The target is the metal binding domain of bacterial Ada.

Target sequence: MENKSNSKLIWKLVGLNGKIYLSEIPGTIGGNKLTRIYGMLDCQVAVRAIERGGYVNNRIFFLDEKTAIAAGYRPCAACMPEQYAIWKQKS

Starting nanobody, numbered sequentially along the chain: QVQLQESGGGLVQAGGSLRLSCTTSGLTLSLYVMSWFRQAPGEEREFVGAITWDGGSTDYADSVKGRFTISRDNAKNTFYLQMNSLKTEDTAVYYCAAEGVYTYRLGRDIDYWGQGTQVTVSS

Here is the predicted structure of the unmutated complex.
Amino acid sequence: MENKSNSKLIWKLVGLNGKIYLSEIPGTIGGNKLTRIYGMLDCQVAVRAIERGGYVNNRIFFLDEKTAIAAGYRPCAACMPEQYAIWKQKS
Amino acid sequence: QVQLQESGGGLVQAGGSLRLSCTTSGLTLSLYVMSWFRQAPGEEREFVGAITWDGGSTDYADSVKGRFTISRDNAKNTFYLQMNSLKTEDTAVYYCAAEGVYTYRLGRDIDYWGQGTQVTVSS
Repeated sequence: MENKSNSKLIWKLVGLNGKIYLSEIPGTIGGNKLTRIYGMLDCQVAVRAIERGGYVNNRIFFLDEKTAIAAGYRPCAACMPEQYAIWKQKS
Repeated sequence: QVQLQESGGGLVQAGGSLRLSCTTSGLTLSLYVMSWFRQAPGEEREFVGAITWDGGSTDYADSVKGRFTISRDNAKNTFYLQMNSLKTEDTAVYYCAAEGVYTYRLGRDIDYWGQGTQVTVSS
């Protein structure tokens, strides 16, 4: 059954408290709820995992990196190596 | 199995109010965003509004914003569409729907649909 949305685009994002909220602004950061790793939306490791069906049911989206960090996620070593190095020195 | 059951539809005068209910079974509610859609004769099904499982966030189509309110009672596995200031153009079959929280765009990947309930607004 086909649906028709109006022209407004709404995204499902994860907030600071880990809860889903509905946003008119798209997210810039993807995350994996199971591993608690965040990264770029176009991260090649994440894209390949999605294509294989690997973590689609655990994929979440954040407004920005600050939100992902506050939600307790760590940066992806592959697509965000500088952020990962900083995170590793503090942990 | 998942079931969504709408109720509360009927005939109402323009300017009036009506409250629809959607009772769910077989869903783990924290994994879903719940939505209302409607379909007028000869038209495609159109998004009306959505609510997150904890009720903390809602969104509405511009055509109903300010007139319609979605709420939910998770203890009863039920969510509601309160329709106020009804217009003849609100006449449609209204469907409740469930979509998973892990898909990015709201209203694009609906997992489950109800059977629909008719709302008719007379002038």

All structures and outcomes here are computed predictions of the interface, and none has been checked by experiment.

## Mutant 1: T52S

T52S removes a methyl group from the binder's CDR2, where T52 rests against target I20 and L22. Predicted affinity is lower than for the starting design, which remains the current lead. The mutant cannot be placed reliably on the target, perhaps because the methyl is needed to fill the space between these hydrophobic side chains.

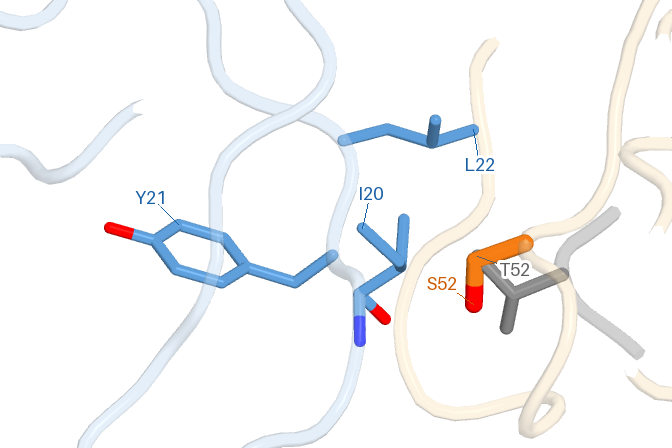
T52S laid onto the lead's pose near I20, Y21 and L22, with the old side chain gray, the new one orange and target residues blue. Throughout, dashed lines are the polar contacts of just the one model drawn; some don't hold up in repeat predictions, and the text doesn't count them.

## Mutant 2: I110L

I110L moves the branch point of a CDR3 side chain that only grazes target N3. The calculation disfavors it. No dependable binding mode emerges, and so marginal a contact does not explain the loss.

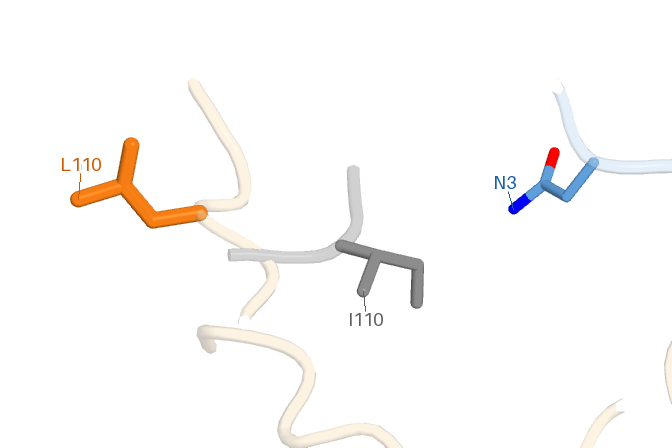
I110L laid onto the lead's pose beside target N3.

## Mutant 3: G100R

G100R puts a long cation in CDR3, where the glycine backbone hydrogen bonds to target K12. Predicted affinity falls. The modelled complex is uncertain, but arginine may be repelled by the lysine or distort a turn that relies on glycine's flexibility.

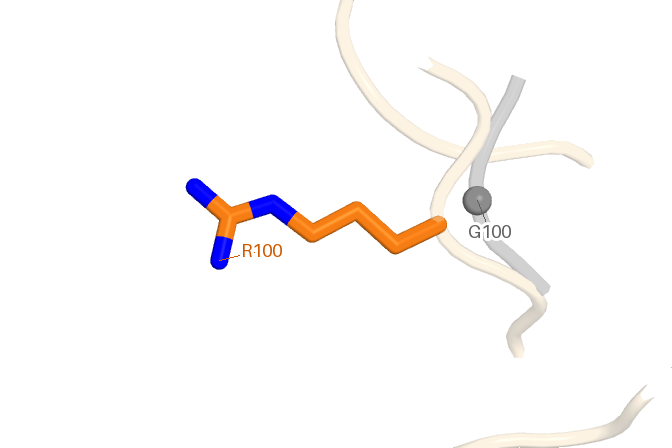
G100R laid onto the lead's pose, with no target residue close enough to draw.

## Mutant 4: Y102P

Y102P replaces a CDR3 tyrosine that hydrogen bonds to target K33 and lies against K33, N57, N58 and I60. The mutant is disfavored by the calculation. Its placement is unresolved; proline removes the aromatic surface and restricts the backbone, and either could hurt.

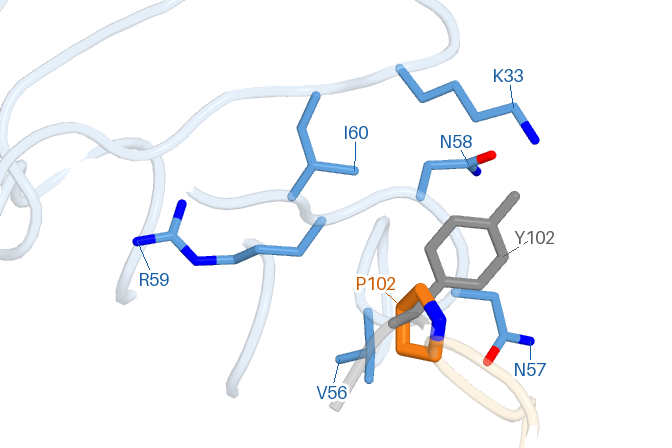
Y102P laid onto the lead's pose near target K33 and V56 through I60.

## Mutant 5: E99D

E99D shortens the CDR3 acid that forms a salt bridge with target K12. Predicted affinity is higher, and this mutant becomes the current lead. D99 keeps the salt bridge, while binder V33 gains contact with target K12 and L22 and binder Y102 leaves target I60. The shorter side chain probably preserves the charge pair while letting the neighboring surfaces settle closer.

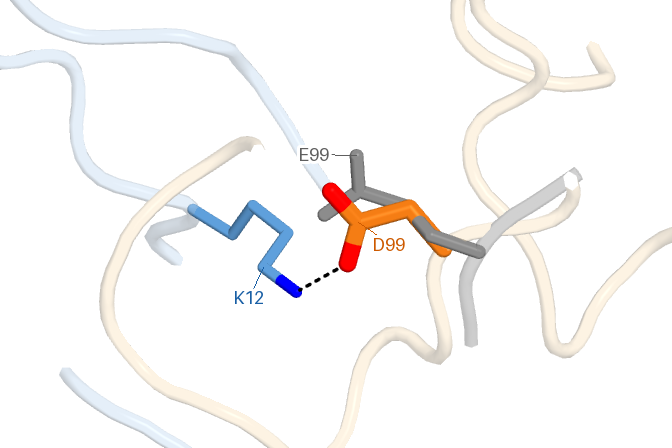
E99D beside target K12.

## Mutant 6: S57G

S57G strips the side chain from a CDR2 serine that touches target Y21 and hydrogen bonds to the backbone of L22. Predicted affinity is lower than the current lead's. The mutant has no trustworthy fit, plausibly because the hydroxyl is gone and the loop is floppier.

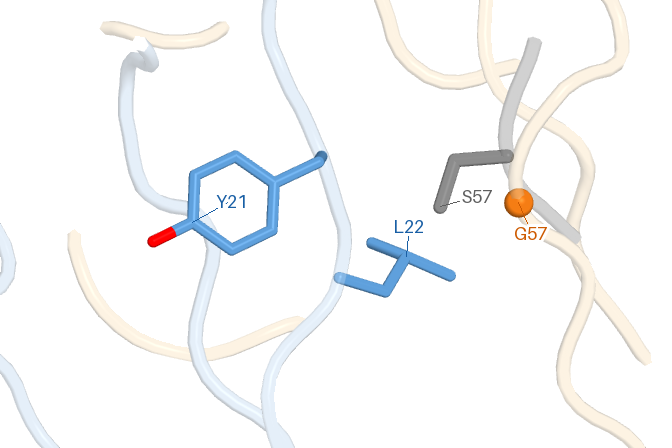
S57G beside target Y21 and L22.

## Mutant 7: Y102H

Y102H puts a smaller ring where tyrosine contacts target K33, N57 and N58, hydrogen bonding to K33 and the N57 backbone. Predicted affinity is about the same, so the edit is not kept. H102 touches only N57. Binder S57 and V101 gain contact with target L22 and I60, respectively. Binder D59 is no longer close to target E24, and binder D62 loses its salt bridge to target K8. These shifts may balance out, and the tyrosine's hydrogen bonds appear dispensable.

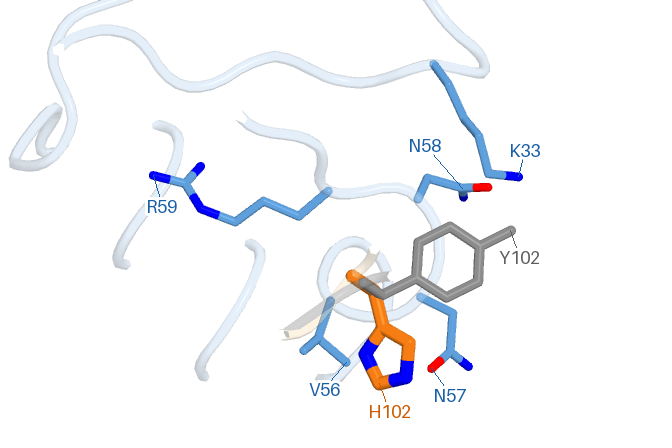
Y102H near target K33 and V56 through R59.

## Mutant 8: D59Y

D59Y replaces a CDR2 aspartate that pairs with target K8 and touches I10 and L22, but sits near the like charge of E24. The calculation shows no real preference, and the current lead stands. Y59 keeps the hydrophobic contacts and both touches and hydrogen bonds to E24, while binder E43 gains a salt bridge to target K4. Losing the K8 salt bridge, along with binder Y60's backbone hydrogen bond to K8, likely cancels those gains.

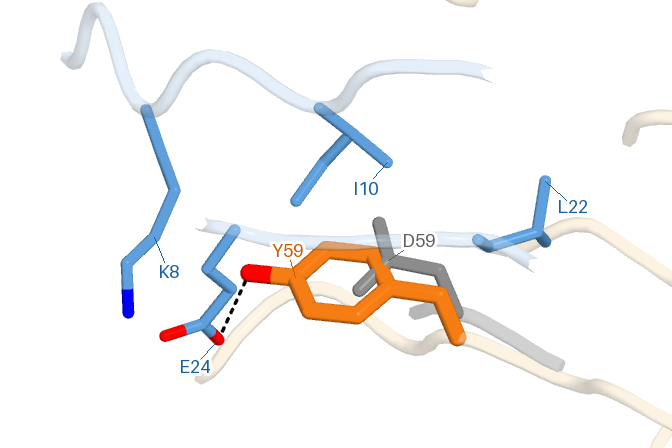
D59Y among target K8, I10, L22 and E24.

## Mutant 9: T52L

T52L enlarges the threonine that sits against target I20 and L22. It is strongly disfavored by the calculation. No reliable complex is found. Since serine also loses ground, the site seems to suit threonine's size and shape, and leucine probably crowds it despite being more hydrophobic.

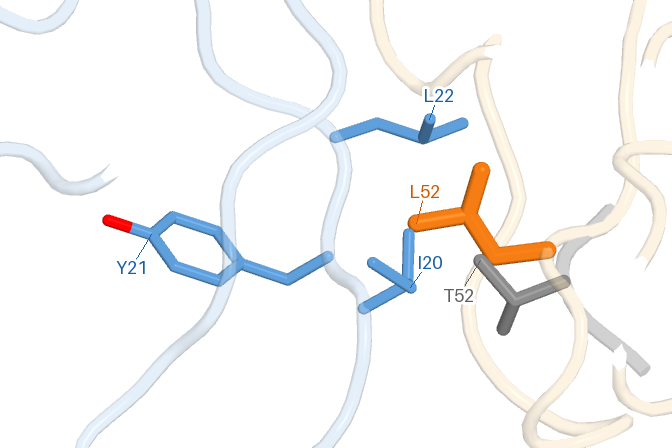
T52L laid onto the lead's pose near target I20, Y21 and L22.

## Mutant 10: D54Y

D54Y exchanges the CDR2 acid that forms a salt bridge with target K19 for a neutral aromatic. Predicted affinity is much lower. The binding mode becomes uncertain, which suggests that the charge pair matters, that the ring does not fit, or both.

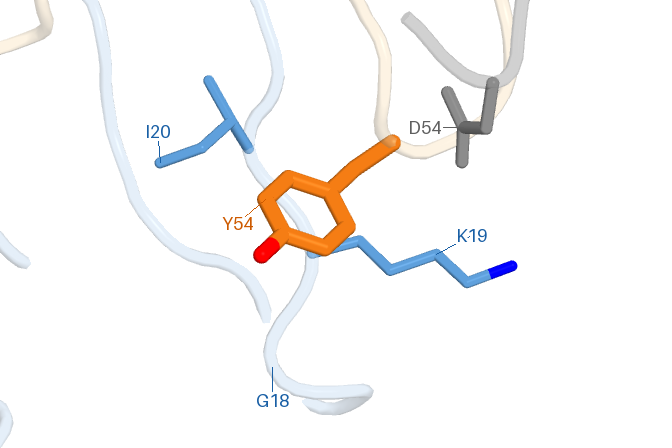
D54Y laid onto the lead's pose near target G18, K19 and I20.

## Mutant 11: R105G

R105G removes the CDR3 side chain that lies against target W11. The calculation disfavors this heavily. The mutant has no well-defined position on the target. Arginine can stack on tryptophan in a cation–π interaction, and glycine would give up any such support.

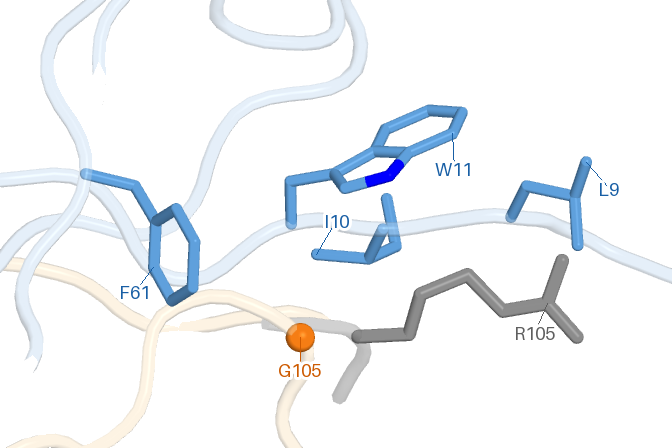
R105G laid onto the lead's pose near target L9, I10, W11 and F61.

## Mutant 12: Y102K

Y102K places a flexible cation where tyrosine meets target K33, N57 and N58. Predicted affinity drops. The new contacts cannot be assigned with confidence, though repulsion from K33 is plausible. With histidine tolerated and proline not, this position may prefer a flat, aromatic side chain.

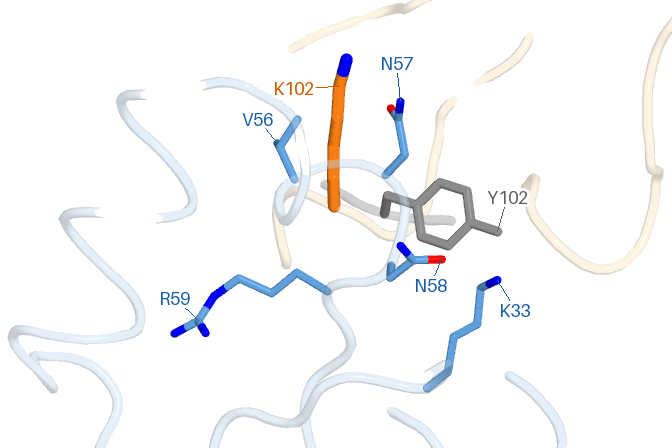
Y102K near target K33 and V56 through R59.

## Mutant 13: R105M

R105M swaps the arginine on target W11 for a long, uncharged side chain. Predicted affinity is far lower. As with glycine, no convincing complex results. Length and hydrophobic surface are apparently insufficient, pointing to a role for arginine's charge or its flat guanidinium group.

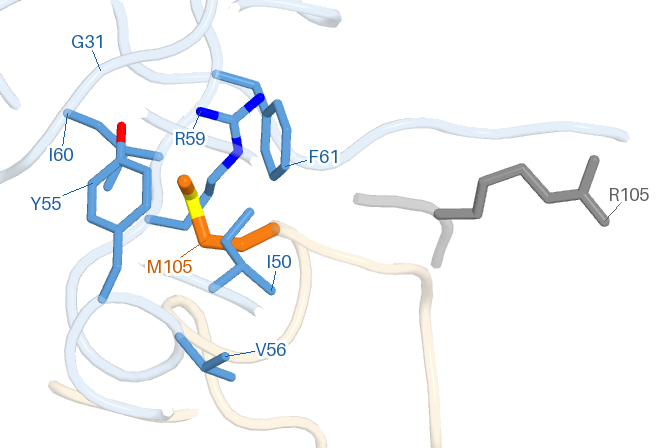
R105M laid onto the lead's pose, with target residues including V56, R59, I60 and F61.

## Mutant 14: D99W

D99W replaces the aspartate paired with target K12 by a bulky indole. The mutant is strongly disfavored by the calculation. Its placement is unreliable, probably because it both removes the lysine's charge partner and crowds a spot suited to a short side chain.

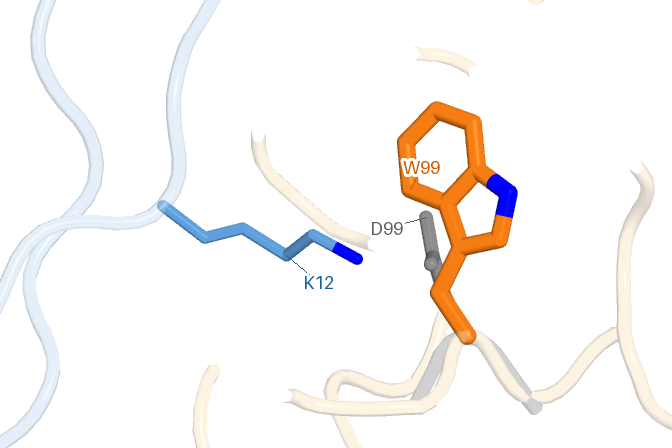
D99W laid onto the lead's pose beside target K12.

## Mutant 15: Y104N

Y104N shrinks a CDR3 tyrosine that contacts target W11 and F61, hydrogen bonds to the G27 backbone and pairs backbone to backbone with K12. The calculation favors it, making E99D/Y104N the current lead. N104 retains the W11, F61 and K12 interactions but not the bond to G27. Binder Y102 leaves target K33 and meets R59, and the salt bridge from binder D62 to target K8 is lost. The contacts do not clearly explain the gain, although a smaller residue may let the loop sit more comfortably.

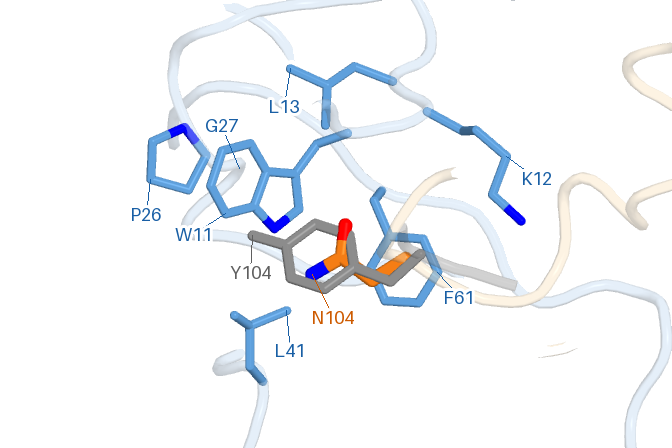
Y104N near target W11, K12, G27 and F61.

## Mutant 16: G56Y

G56Y adds an aromatic side chain at a CDR2 glycine that makes no lasting contact with the target. Predicted affinity rises, and G56Y/E99D/Y104N becomes the current lead. Y56 hydrogen bonds to target N17 and lies against K19 and Y21. Elsewhere, binder E43 pairs with target K4, binder F47 meets target I10, and binder D59 touches target L22. The ring likely extends the interface over an unused patch, with its hydroxyl serving the polar edge.

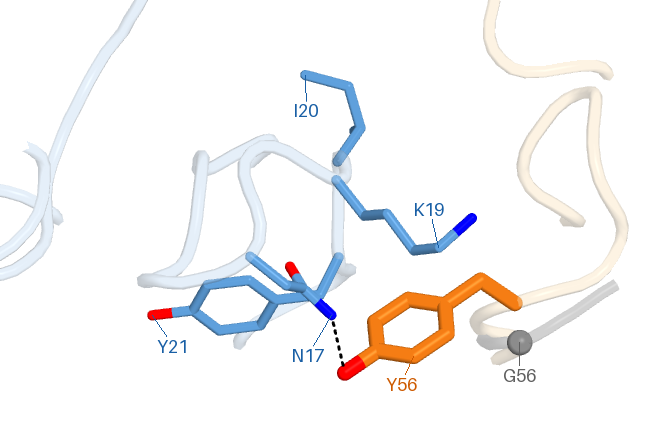
G56Y beside target N17, K19, I20 and Y21.

## Mutant 17: D99Y

D99Y substitutes tyrosine for the aspartate that both rests against target K12 and forms a salt bridge with it. Predicted affinity falls sharply. No dependable pose is obtained, consistent with a hydroxyl on a large ring being a poor stand-in for a compact carboxylate.

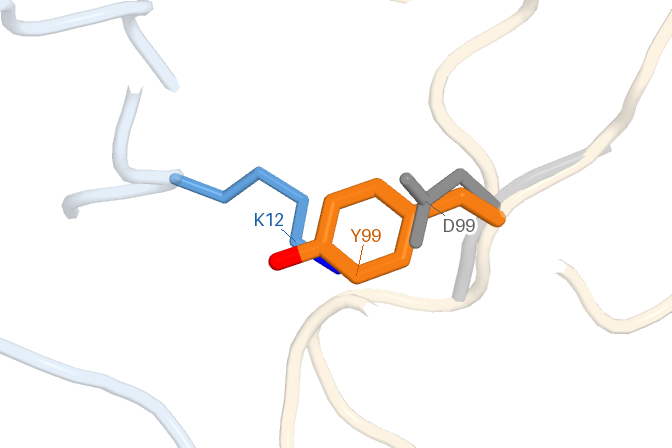
D99Y laid onto the lead's pose beside target K12.

## Mutant 18: Y56K

Y56K puts lysine in place of the tyrosine that engages target N17, K19 and Y21. The calculation disfavors it by a wide margin. K56 makes no persistent contact with the target. It lacks the ring's flat surface and may also be pushed away by target K19.

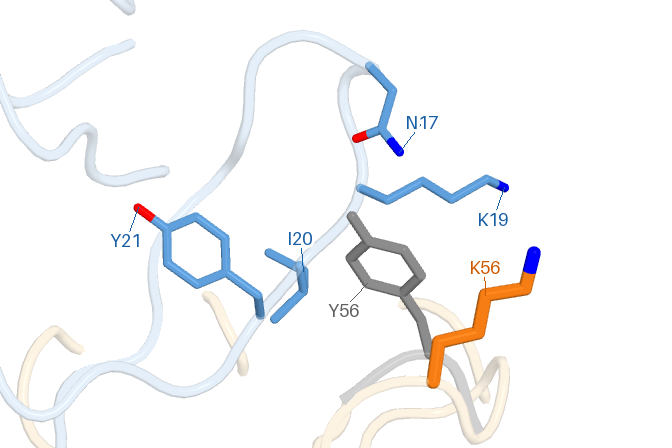
Y56K beside target N17, K19, I20 and Y21.

## Mutant 19: D99W

D99W again replaces the salt-bridge partner of target K12, now in a binder carrying G56Y/Y104N. Predicted affinity is far below that of the current lead. W99 touches target I10, W11 and K12, but the salt bridge is gone, and binder E43 and E46 lose their interactions with target K4. The added packing apparently cannot repay the lost charge pairs.

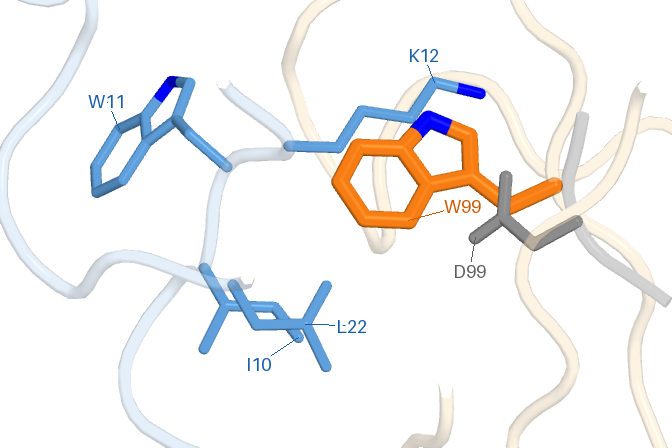
D99W among target I10, W11, K12 and L22.

## What the predictions favor

The best design overall is G56Y/E99D/Y104N, with much higher predicted affinity than the starting nanobody.

Final sequence: QVQLQESGGGLVQAGGSLRLSCTTSGLTLSLYVMSWFRQAPGEEREFVGAITWDGYSTDYADSVKGRFTISRDNAKNTFYLQMNSLKTEDTAVYYCAADGVYTNRLGRDIDYWGQGTQVTVSS

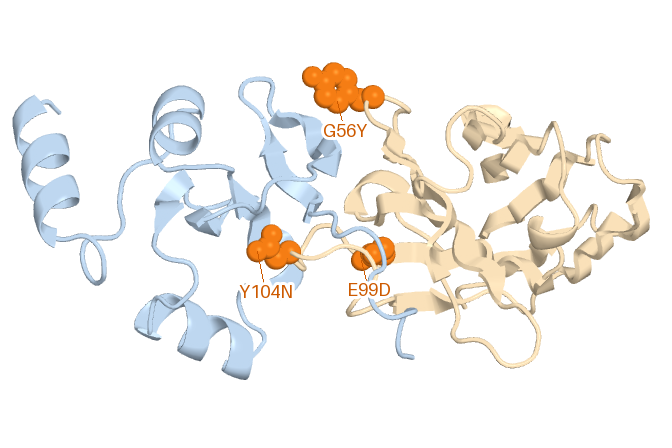
The whole final complex, with the target pale blue, the binder pale orange and the side chains of G56Y/E99D/Y104N as orange spheres.

The predictions favor a binder whose CDR3 grips target I10, W11 and K12. Backbone hydrogen bonds involving binder G100, T103, N104 and L106 hold the loop along this stretch. Position 99 does best with a short acid for target K12, position 100 with glycine, and position 105 with arginine against target W11. Asparagine is preferred to tyrosine at 104, while 102 accepts tyrosine or histidine.

CDR2 covers the target from N17 to L22. Here the calculation favors threonine at 52 against the hydrophobic I20 and L22, aspartate at 54 for K19, tyrosine at 56 across N17, K19 and Y21, and serine at 57 for the L22 backbone. Binder position 59 takes aspartate or tyrosine about equally. Framework acids E43, E46 and D62 pair with target K4 and K8 in the model, although no mutant tests them directly.

The predictions argue against replacing the binder's acids at 54 or 99 with aromatics, and against adding positive charge at 56, 100 or 102 on this lysine-rich target face. They also disfavor resizing T52, trimming S57, giving up R105, and placing proline at 102 or leucine at 110. Added bulk is favored only at position 56, where glycine leaves nearby target surface unused.